Client: The target is a DUF6377 domain-containing protein from Prevotella: MTRFLSECSAYIDKLDSYRKQIYRLVTANKRTELLNTLKSQEIIDRELDSFYSSFDETFLGLFPNFVEDFNALLKPEERIIPKQAGHLSTDLRIFALIRLGVSENELICSFLCCSKATVYAYRSRVRLKSIDPDKFDEMVQKL

The starting nanobody, numbered sequentially, is: DVQLQASGGGSVQAGGSLRLSCVASQNIEIFKIMGWYRQVPGSQRERVALIFGDDTYLAGSVEGRFTISRDNAKNSIYLQMNNLKPEDSAVYYCRASNKGAYWGQGTQVTVSS

The two are predicted to dock like this:
Amino acid sequence: MTRFLSECSAYIDKLDSYRKQIYRLVTANKRTELLNTLKSQEIIDRELDSFYSSFDETFLGLFPNFVEDFNALLKPEERIIPKQAGHLSTDLRIFALIRLGVSENELICSFLCCSKATVYAYRSRVRLKSIDPDKFDEMVQKL
Amino acid sequence: DVQLQASGGGSVQAGGSLRLSCVASQNIEIFKIMGWYRQVPGSQRERVALIFGDDTYLAGSVEGRFTISRDNAKNSIYLQMNNLKPEDSAVYYCRASNKGAYWGQGTQVTVSS
Repeated sequence: MTRFLSECSAYIDKLDSYRKQIYRLVTANKRTELLNTLKSQEIIDRELDSFYSSFDETFLGLFPNFVEDFNALLKPEERIIPKQAGHLSTDLRIFALIRLGVSENELICSFLCCSKATVYAYRSRVRLKSIDPDKFDEMVQKL
Repeated sequence: DVQLQASGGGSVQAGGSLRLSCVASQNIEIFKIMGWYRQVPGSQRERVALIFGDDTYLAGSVEGRFTISRDNAKNSIYLQMNNLKPEDSAVYYCRASNKGAYWGQGTQVTVSS
């Protein structure tokens, strides 16, 4: 509870800081700086990295063997190994969401900030790598 | 904490049979995934057989020759190995997973031509 409230407060503070920065740039008639600030994706990229890191850590804290157990359901040559311990690749995050009961592509797309076609492609490719493609989604939900 | 104890390895002639056993210290119905792996020196462990719920899966190289099964009353899983070949020679390990992942100690299987 305390960590969630603290994170929410931090996001509100970041939004307020951004709002104040925009206000200062407009009132000072600094058009070039304003445009550069609005074009920058640095804040979004940083917040997404933080968000996914927090998700990965929390998920792997609840399911510490998820990556190994998930890979046991794949053909040996098709194992998916995250580049860093404690982190999930995009395809593993999709199936982490499915393990949590979020199987609707619309919600998965929203979480990953990607297209529905991208989610379909990831799910299809990984399913074909599994030892039982017809039962794969069901198996992942039961991990 | 769960402990797995594997046994049943040994030396046999090609075409022979062995039955591996893996006994758990707790009720095996708690495990979502149970299986047998094997390893030859210098290689990674290779999944040979898997139980997931009521379904079993075998590696292509052993399909038709090996059978994996479980006996919940004895807290055990088994690997029945028939028509053994020299390439089946390895150290065999059982694995079971739920919240934690647990490995048995290896049992050596040696198949002579």

Consultant: Every structure and effect here is a computational prediction, with no binding measurements behind it.

Client: Could Ile33Trp/Leu50Arg/Arg95Tyr boost the binder's affinity?

Consultant: No, it is predicted to reduce binding sharply, and no reliable complex emerges. In the starting design, binder Ile33 in CDR1 rests against target Asp69 and Leu143, Leu50 in CDR2 grazes the target, and Arg95 in CDR3 forms salt bridges with target Glu68 and Asp69. Tyrosine cannot supply that charge and tryptophan may crowd the interface, but their effects are inseparable here.

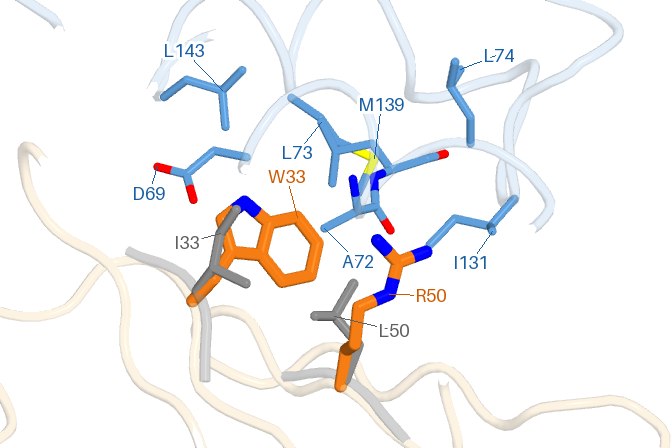
Ile33Trp and Leu50Arg on the earlier pose near target Asp69, Ala72 and Leu143, with old side chains gray, new ones orange and target residues blue. In every panel, a dashed line is a polar contact in that particular model; some don't hold up in repeat predictions, and the text doesn't count them.

Client: Does Ile33Asp/Phe52Leu/Asp55His make a better or a worse binder?

Consultant: A much worse one, by prediction, with no dependable placement. Binder Phe52 in CDR2 normally lies against target Leu73, Met139, Lys142 and Leu143, while binder Asp55 pairs with target Lys135. The mutant gives up that ring and salt bridge, and may bring like charges together near target Asp69.

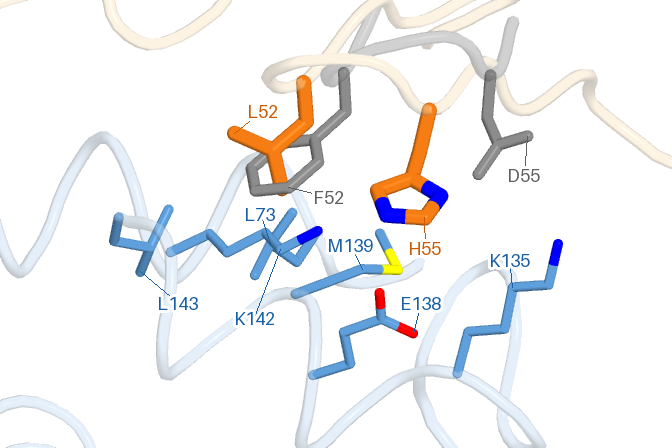
Phe52Leu and Asp55His near target Leu73, Lys135 and Met139.

Client: Give me a call on Tyr57Asp: keep, cut, or indifferent?

Consultant: Cut; predicted binding worsens greatly, and the pose becomes uncertain. Binder Tyr57 in CDR2 covers target Ile131, Asp132 and Met139 and hydrogen-bonds to Asp132. Aspartate probably covers too little and repels that acidic partner.

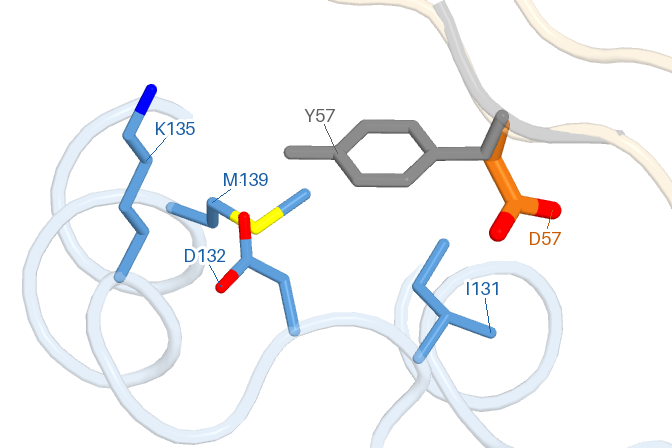
Tyr57Asp on the earlier pose beside target Ile131, Asp132 and Met139.

Client: True or false: Asp55Leu/Tyr57Phe/Gly100Leu weakens predicted binding.

Consultant: True, it is predicted to become far weaker, without a trustworthy pose. The salt bridge to target Lys135 and the hydroxyl available to target Asp132 both go, while binder Gly100, which only brushes target Asn65, gains bulk. Keeping a ring at 57 is insufficient in this combination.

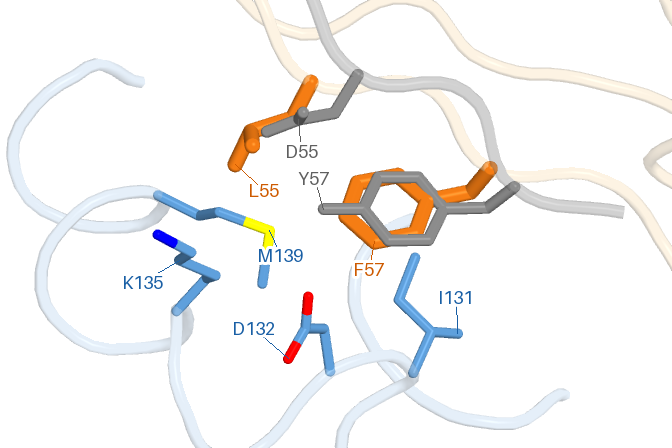
Asp55Leu and Tyr57Phe near target Asp132 and Lys135.

Client: If the binder carried Phe52Met, would binding get stronger?

Consultant: No, it would be expected to weaken considerably. Methionine still reaches target Met139 and Lys142 but loses Leu73 and Leu143. A flexible hydrophobic chain apparently fills this patch less well than a broad, flat ring.

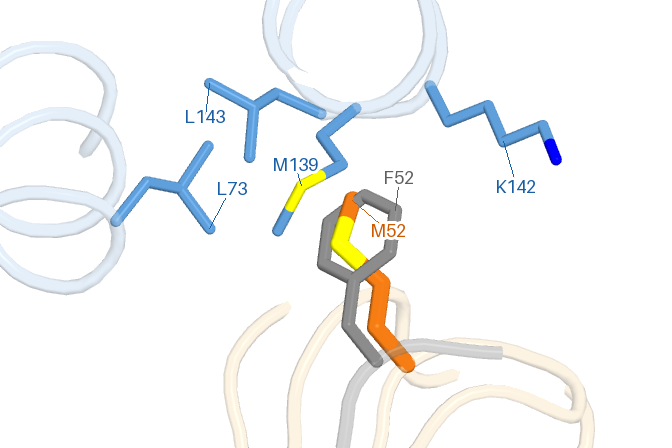
Phe52Met among target Leu73, Met139, Lys142 and Leu143.

Client: How would you characterise the impact of Ser97Glu on the bound state?

Consultant: The modelled bound state is strongly destabilised and cannot be placed reliably. Binder Ser97 in CDR3 hydrogen-bonds to target Asp69. Glutamate replaces a small donor with a longer, negative side chain, which that acidic surface probably repels.

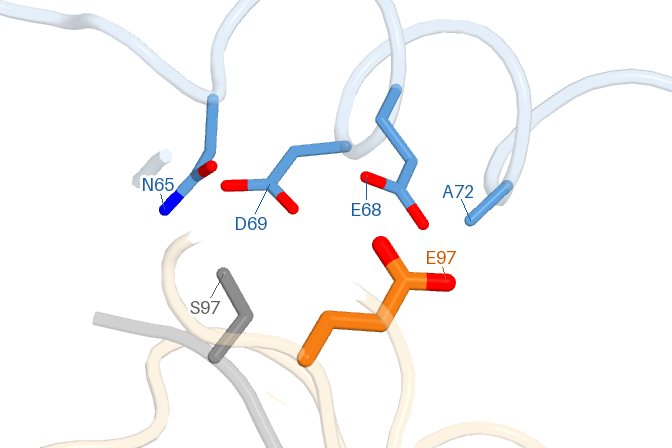
Ser97Glu near target Glu68 and Asp69.

Client: Could Phe52Ser/Arg95Pro/Ser97Asp boost binding?

Consultant: No, it is predicted to reduce binding drastically, leaving no credible pose. The binder loses its ring at 52, its salt bridges to target Glu68 and Asp69, and its hydroxyl donor to Asp69. Any of these could contribute.

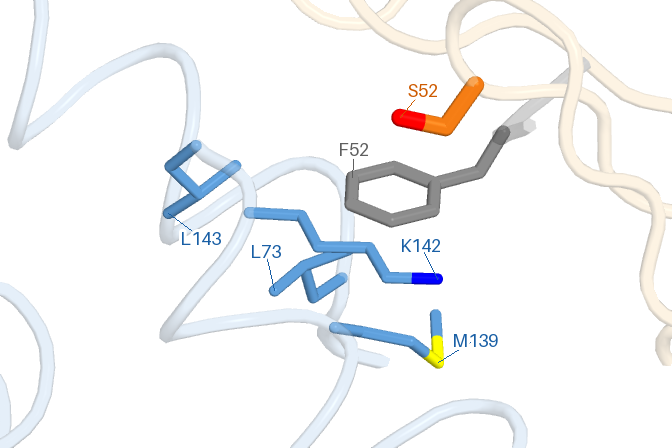
Phe52Ser near target Leu73, Met139 and Leu143.

Client: Does Phe52Leu alone make a better or a worse binder?

Consultant: A far worse binder in the prediction, with its position unresolved. Leucine is hydrophobic but presumably too small to span target Leu73, Met139, Lys142 and Leu143. This mutation alone could therefore account for the earlier triple mutant containing it.

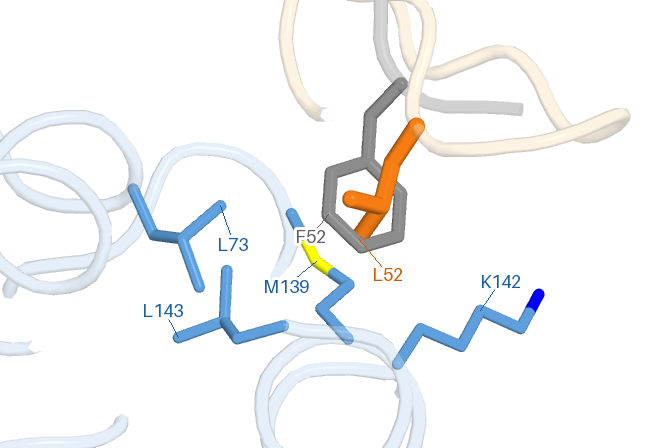
Phe52Leu facing target Leu73, Met139, Lys142 and Leu143.

Client: Your call on Phe52Pro: keep, cut, or indifferent?

Consultant: Cut; computed binding worsens severely, and no convincing complex forms. Proline offers little reach toward target Leu73 and Met139, and may distort the CDR2 backbone. The starting design remains the current lead.

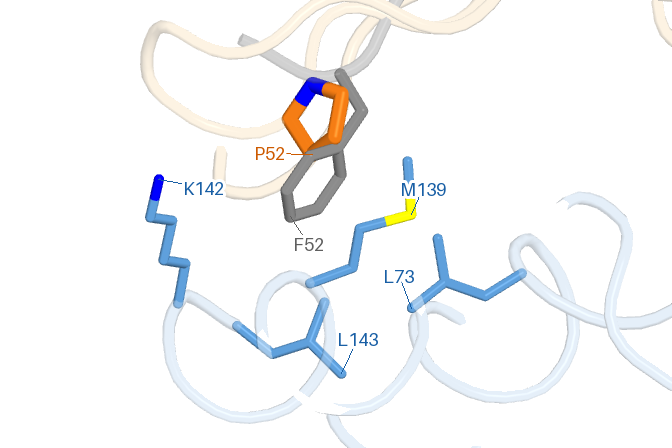
Phe52Pro near target Leu73 and Met139.

Client: True or false: Ala101Gly makes the binder weaker in the prediction.

Consultant: False, it is predicted to bind more strongly and becomes the current lead. This CDR3 position only skims target Asn65 before and after, but the pose shifts. Binder Lys32 gains contact with target Lys142, and binder Ile33 trades target Asp69 for Met139 and Lys142. Binder Phe52 leaves target Leu73, and framework Arg47 loses its hydrogen bond to the target's Leu74 backbone. Glycine's flexibility may let the loop settle differently; the contacts alone don't explain the gain.

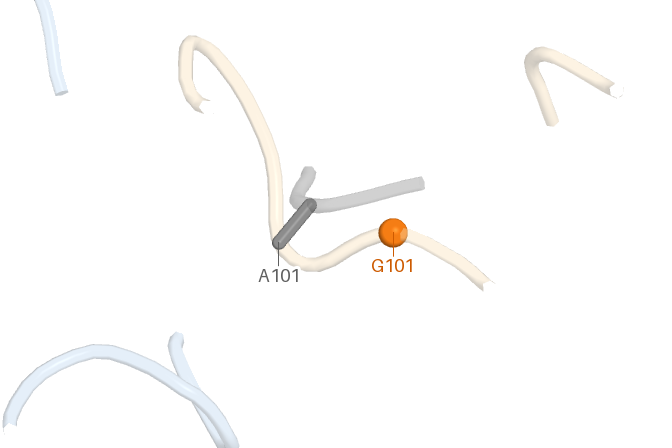
Ala101Gly, with the old binder overlaid on the new pose and no target residue close enough to draw.

Client: If that lead also carried Lys32Leu/Gly53Glu/Gly100Ile, would binding get stronger?

Consultant: Yes, it would be expected to strengthen, so this becomes the current lead. Binder Leu32 keeps contact with target Lys142 and adds Leu143, while removing a positive charge beside that lysine. Binder Glu53 forms a salt bridge to target Lys142 where glycine had no steady contact, and binder Ile100 hardly meets the target.

The pose moves again: binder Ile33 returns to target Asp69, and binder Arg47 regains target Leu74 and adds Pro76, although binder Tyr37 loses target Ala72. Better charge matching is a plausible reason, but no single mutation can take the credit.

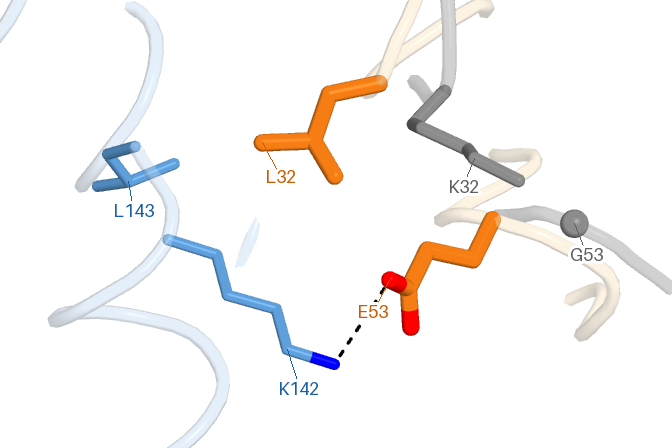
Lys32Leu and Gly53Glu beside target Lys142 and Leu143, with the old binder overlaid on the new pose.

Client: How would you characterise the impact of Phe52Leu on this lead's bound state?

Consultant: It is heavily destabilised in the model. Leucine retains target Leu73 and Met139 but loses Lys142. Binder Glu53 also stops nestling against target Lys142 and approaches the like-charged Glu138, while binder Tyr57 loses target Met139. Despite new contacts to that methionine from binder Leu32 and Glu53, the ring seems necessary to keep its neighbours seated.

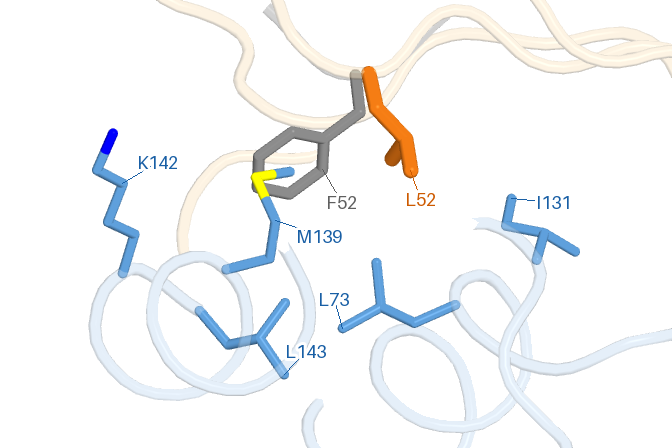
Phe52Leu near target Leu73, Met139 and Lys142.

Client: Could Ile30Asn/Ile33Leu/Lys99Gly boost binding?

Consultant: No, predicted binding stays about level, so the current lead stands. Binder position 30 has no lasting contact either way, and binder Leu33 meets target Asp69 as isoleucine does. Binder Gly99 preserves the hydrogen bond to target Asn65, which uses the binder's backbone. Removing a like charge near target Arg99 and adding a contact between binder Glu46 and target Pro76 bring no clear net benefit.

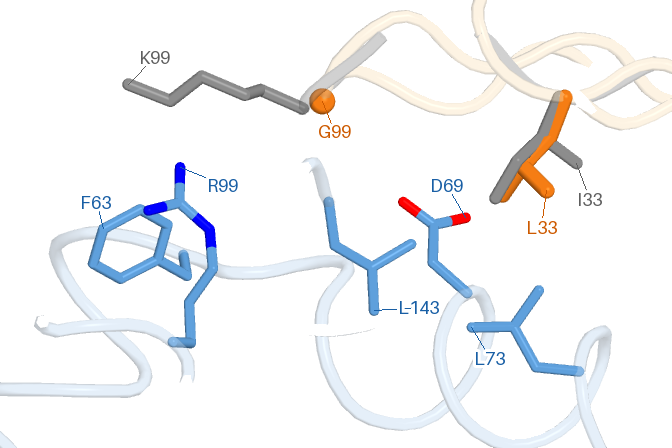
Ile33Leu and Lys99Gly near target Asp69 and Arg99.

Client: Does Glu29Ser make a better or a worse binder?

Consultant: Neither; predicted binding stays comparable, and the mutation is not carried forward. Neither side chain at this CDR1 position steadily touches the target, which probably explains the tolerance.

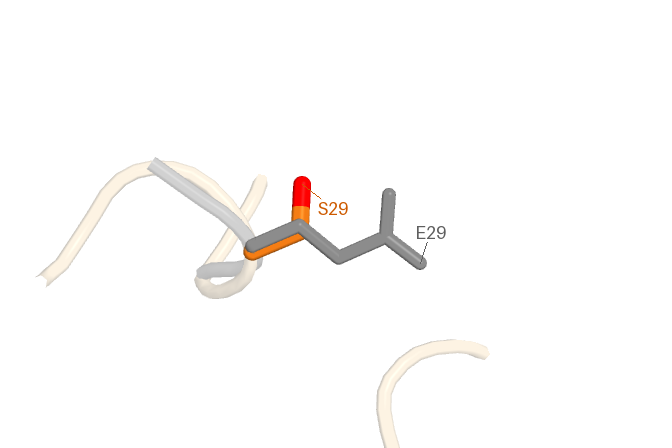
Glu29Ser, with no target residue close enough to draw.

Client: And Phe52Ser/Glu53Ile/Arg95Ile: keep, cut, or indifferent?

Consultant: Cut; expected binding falls steeply, with no secure pose. The mutant removes the binder's ring at 52 along with its salt bridges to target Lys142 and Asp69. Isoleucine can replace neither charge, though the individual costs are unknown.

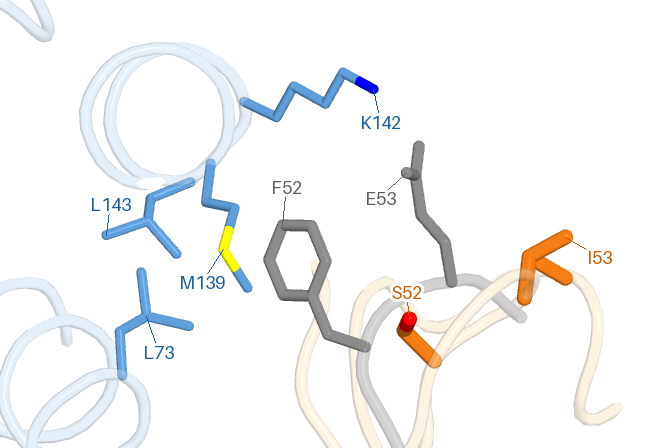
Phe52Ser and Glu53Ile on the earlier pose near target Met139 and Lys142.

Client: True or false: Tyr57Arg/Ser97Asp/Lys99Arg weakens predicted binding.

Consultant: True, predicted binding becomes much weaker, and the arrangement is uncertain. Binder Arg57 could in principle pair with target Asp132, but sacrifices the ring over target Ile131 and Met139. Binder Asp97 would face target Asp69, and position 99 stays positive near the target's own Arg99. Lost packing and repulsion may both contribute.

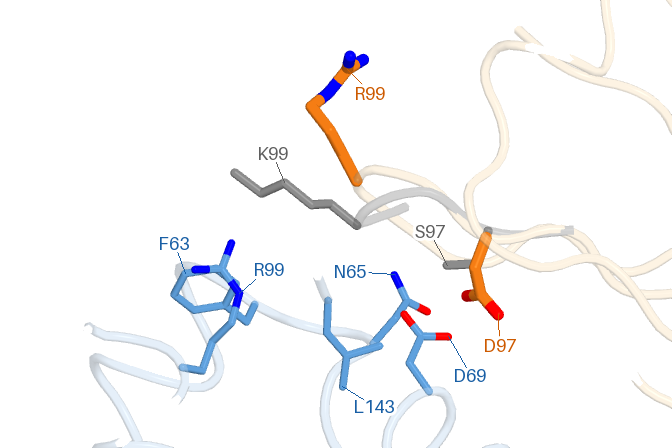
Ser97Asp and Lys99Arg on the earlier pose near target Asp69 and Arg99.

Client: Which design is best overall?

Consultant: The one carrying Lys32Leu/Gly53Glu/Gly100Ile/Ala101Gly, predicted to bind far better than the start, with a confidently modelled interface: DVQLQASGGGSVQAGGSLRLSCVASQNIEIFLIMGWYRQVPGSQRERVALIFEDDTYLAGSVEGRFTISRDNAKNSIYLQMNNLKPEDSAVYYCRASNKIGYWGQGTQVTVSS

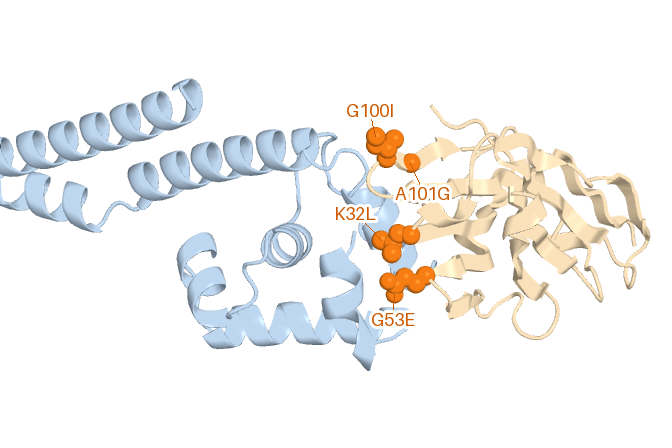
The final complex, with target pale blue, binder pale orange and side chains differing from the start as orange spheres.

Client: What does this target want from a binder?

Consultant: The predictions favor phenylalanine at binder position 52, against target Leu73, Met139 and Lys142, and tyrosine at 57, covering target Ile131 and hydrogen-bonding to Asp132. Around these rings they favor complementary polar groups: binder Glu53 and Asp55 for target Lys142 and Lys135, and binder Arg95 and Ser97 for target Asp69. Those at 53, 55 and 95 change only in combined mutants, so their individual importance is less certain.

The best model also has aliphatic side chains at binder positions 32 and 33, glycine at 101, and framework Arg47 bonding to the target backbone at Ala72 and Leu74. Binder positions 29 and 30 appear tolerant, as does 99 toward glycine. The predictions argue against replacing the ring at 52, putting acids at 57 or 97, and stripping away several charge pairs at once.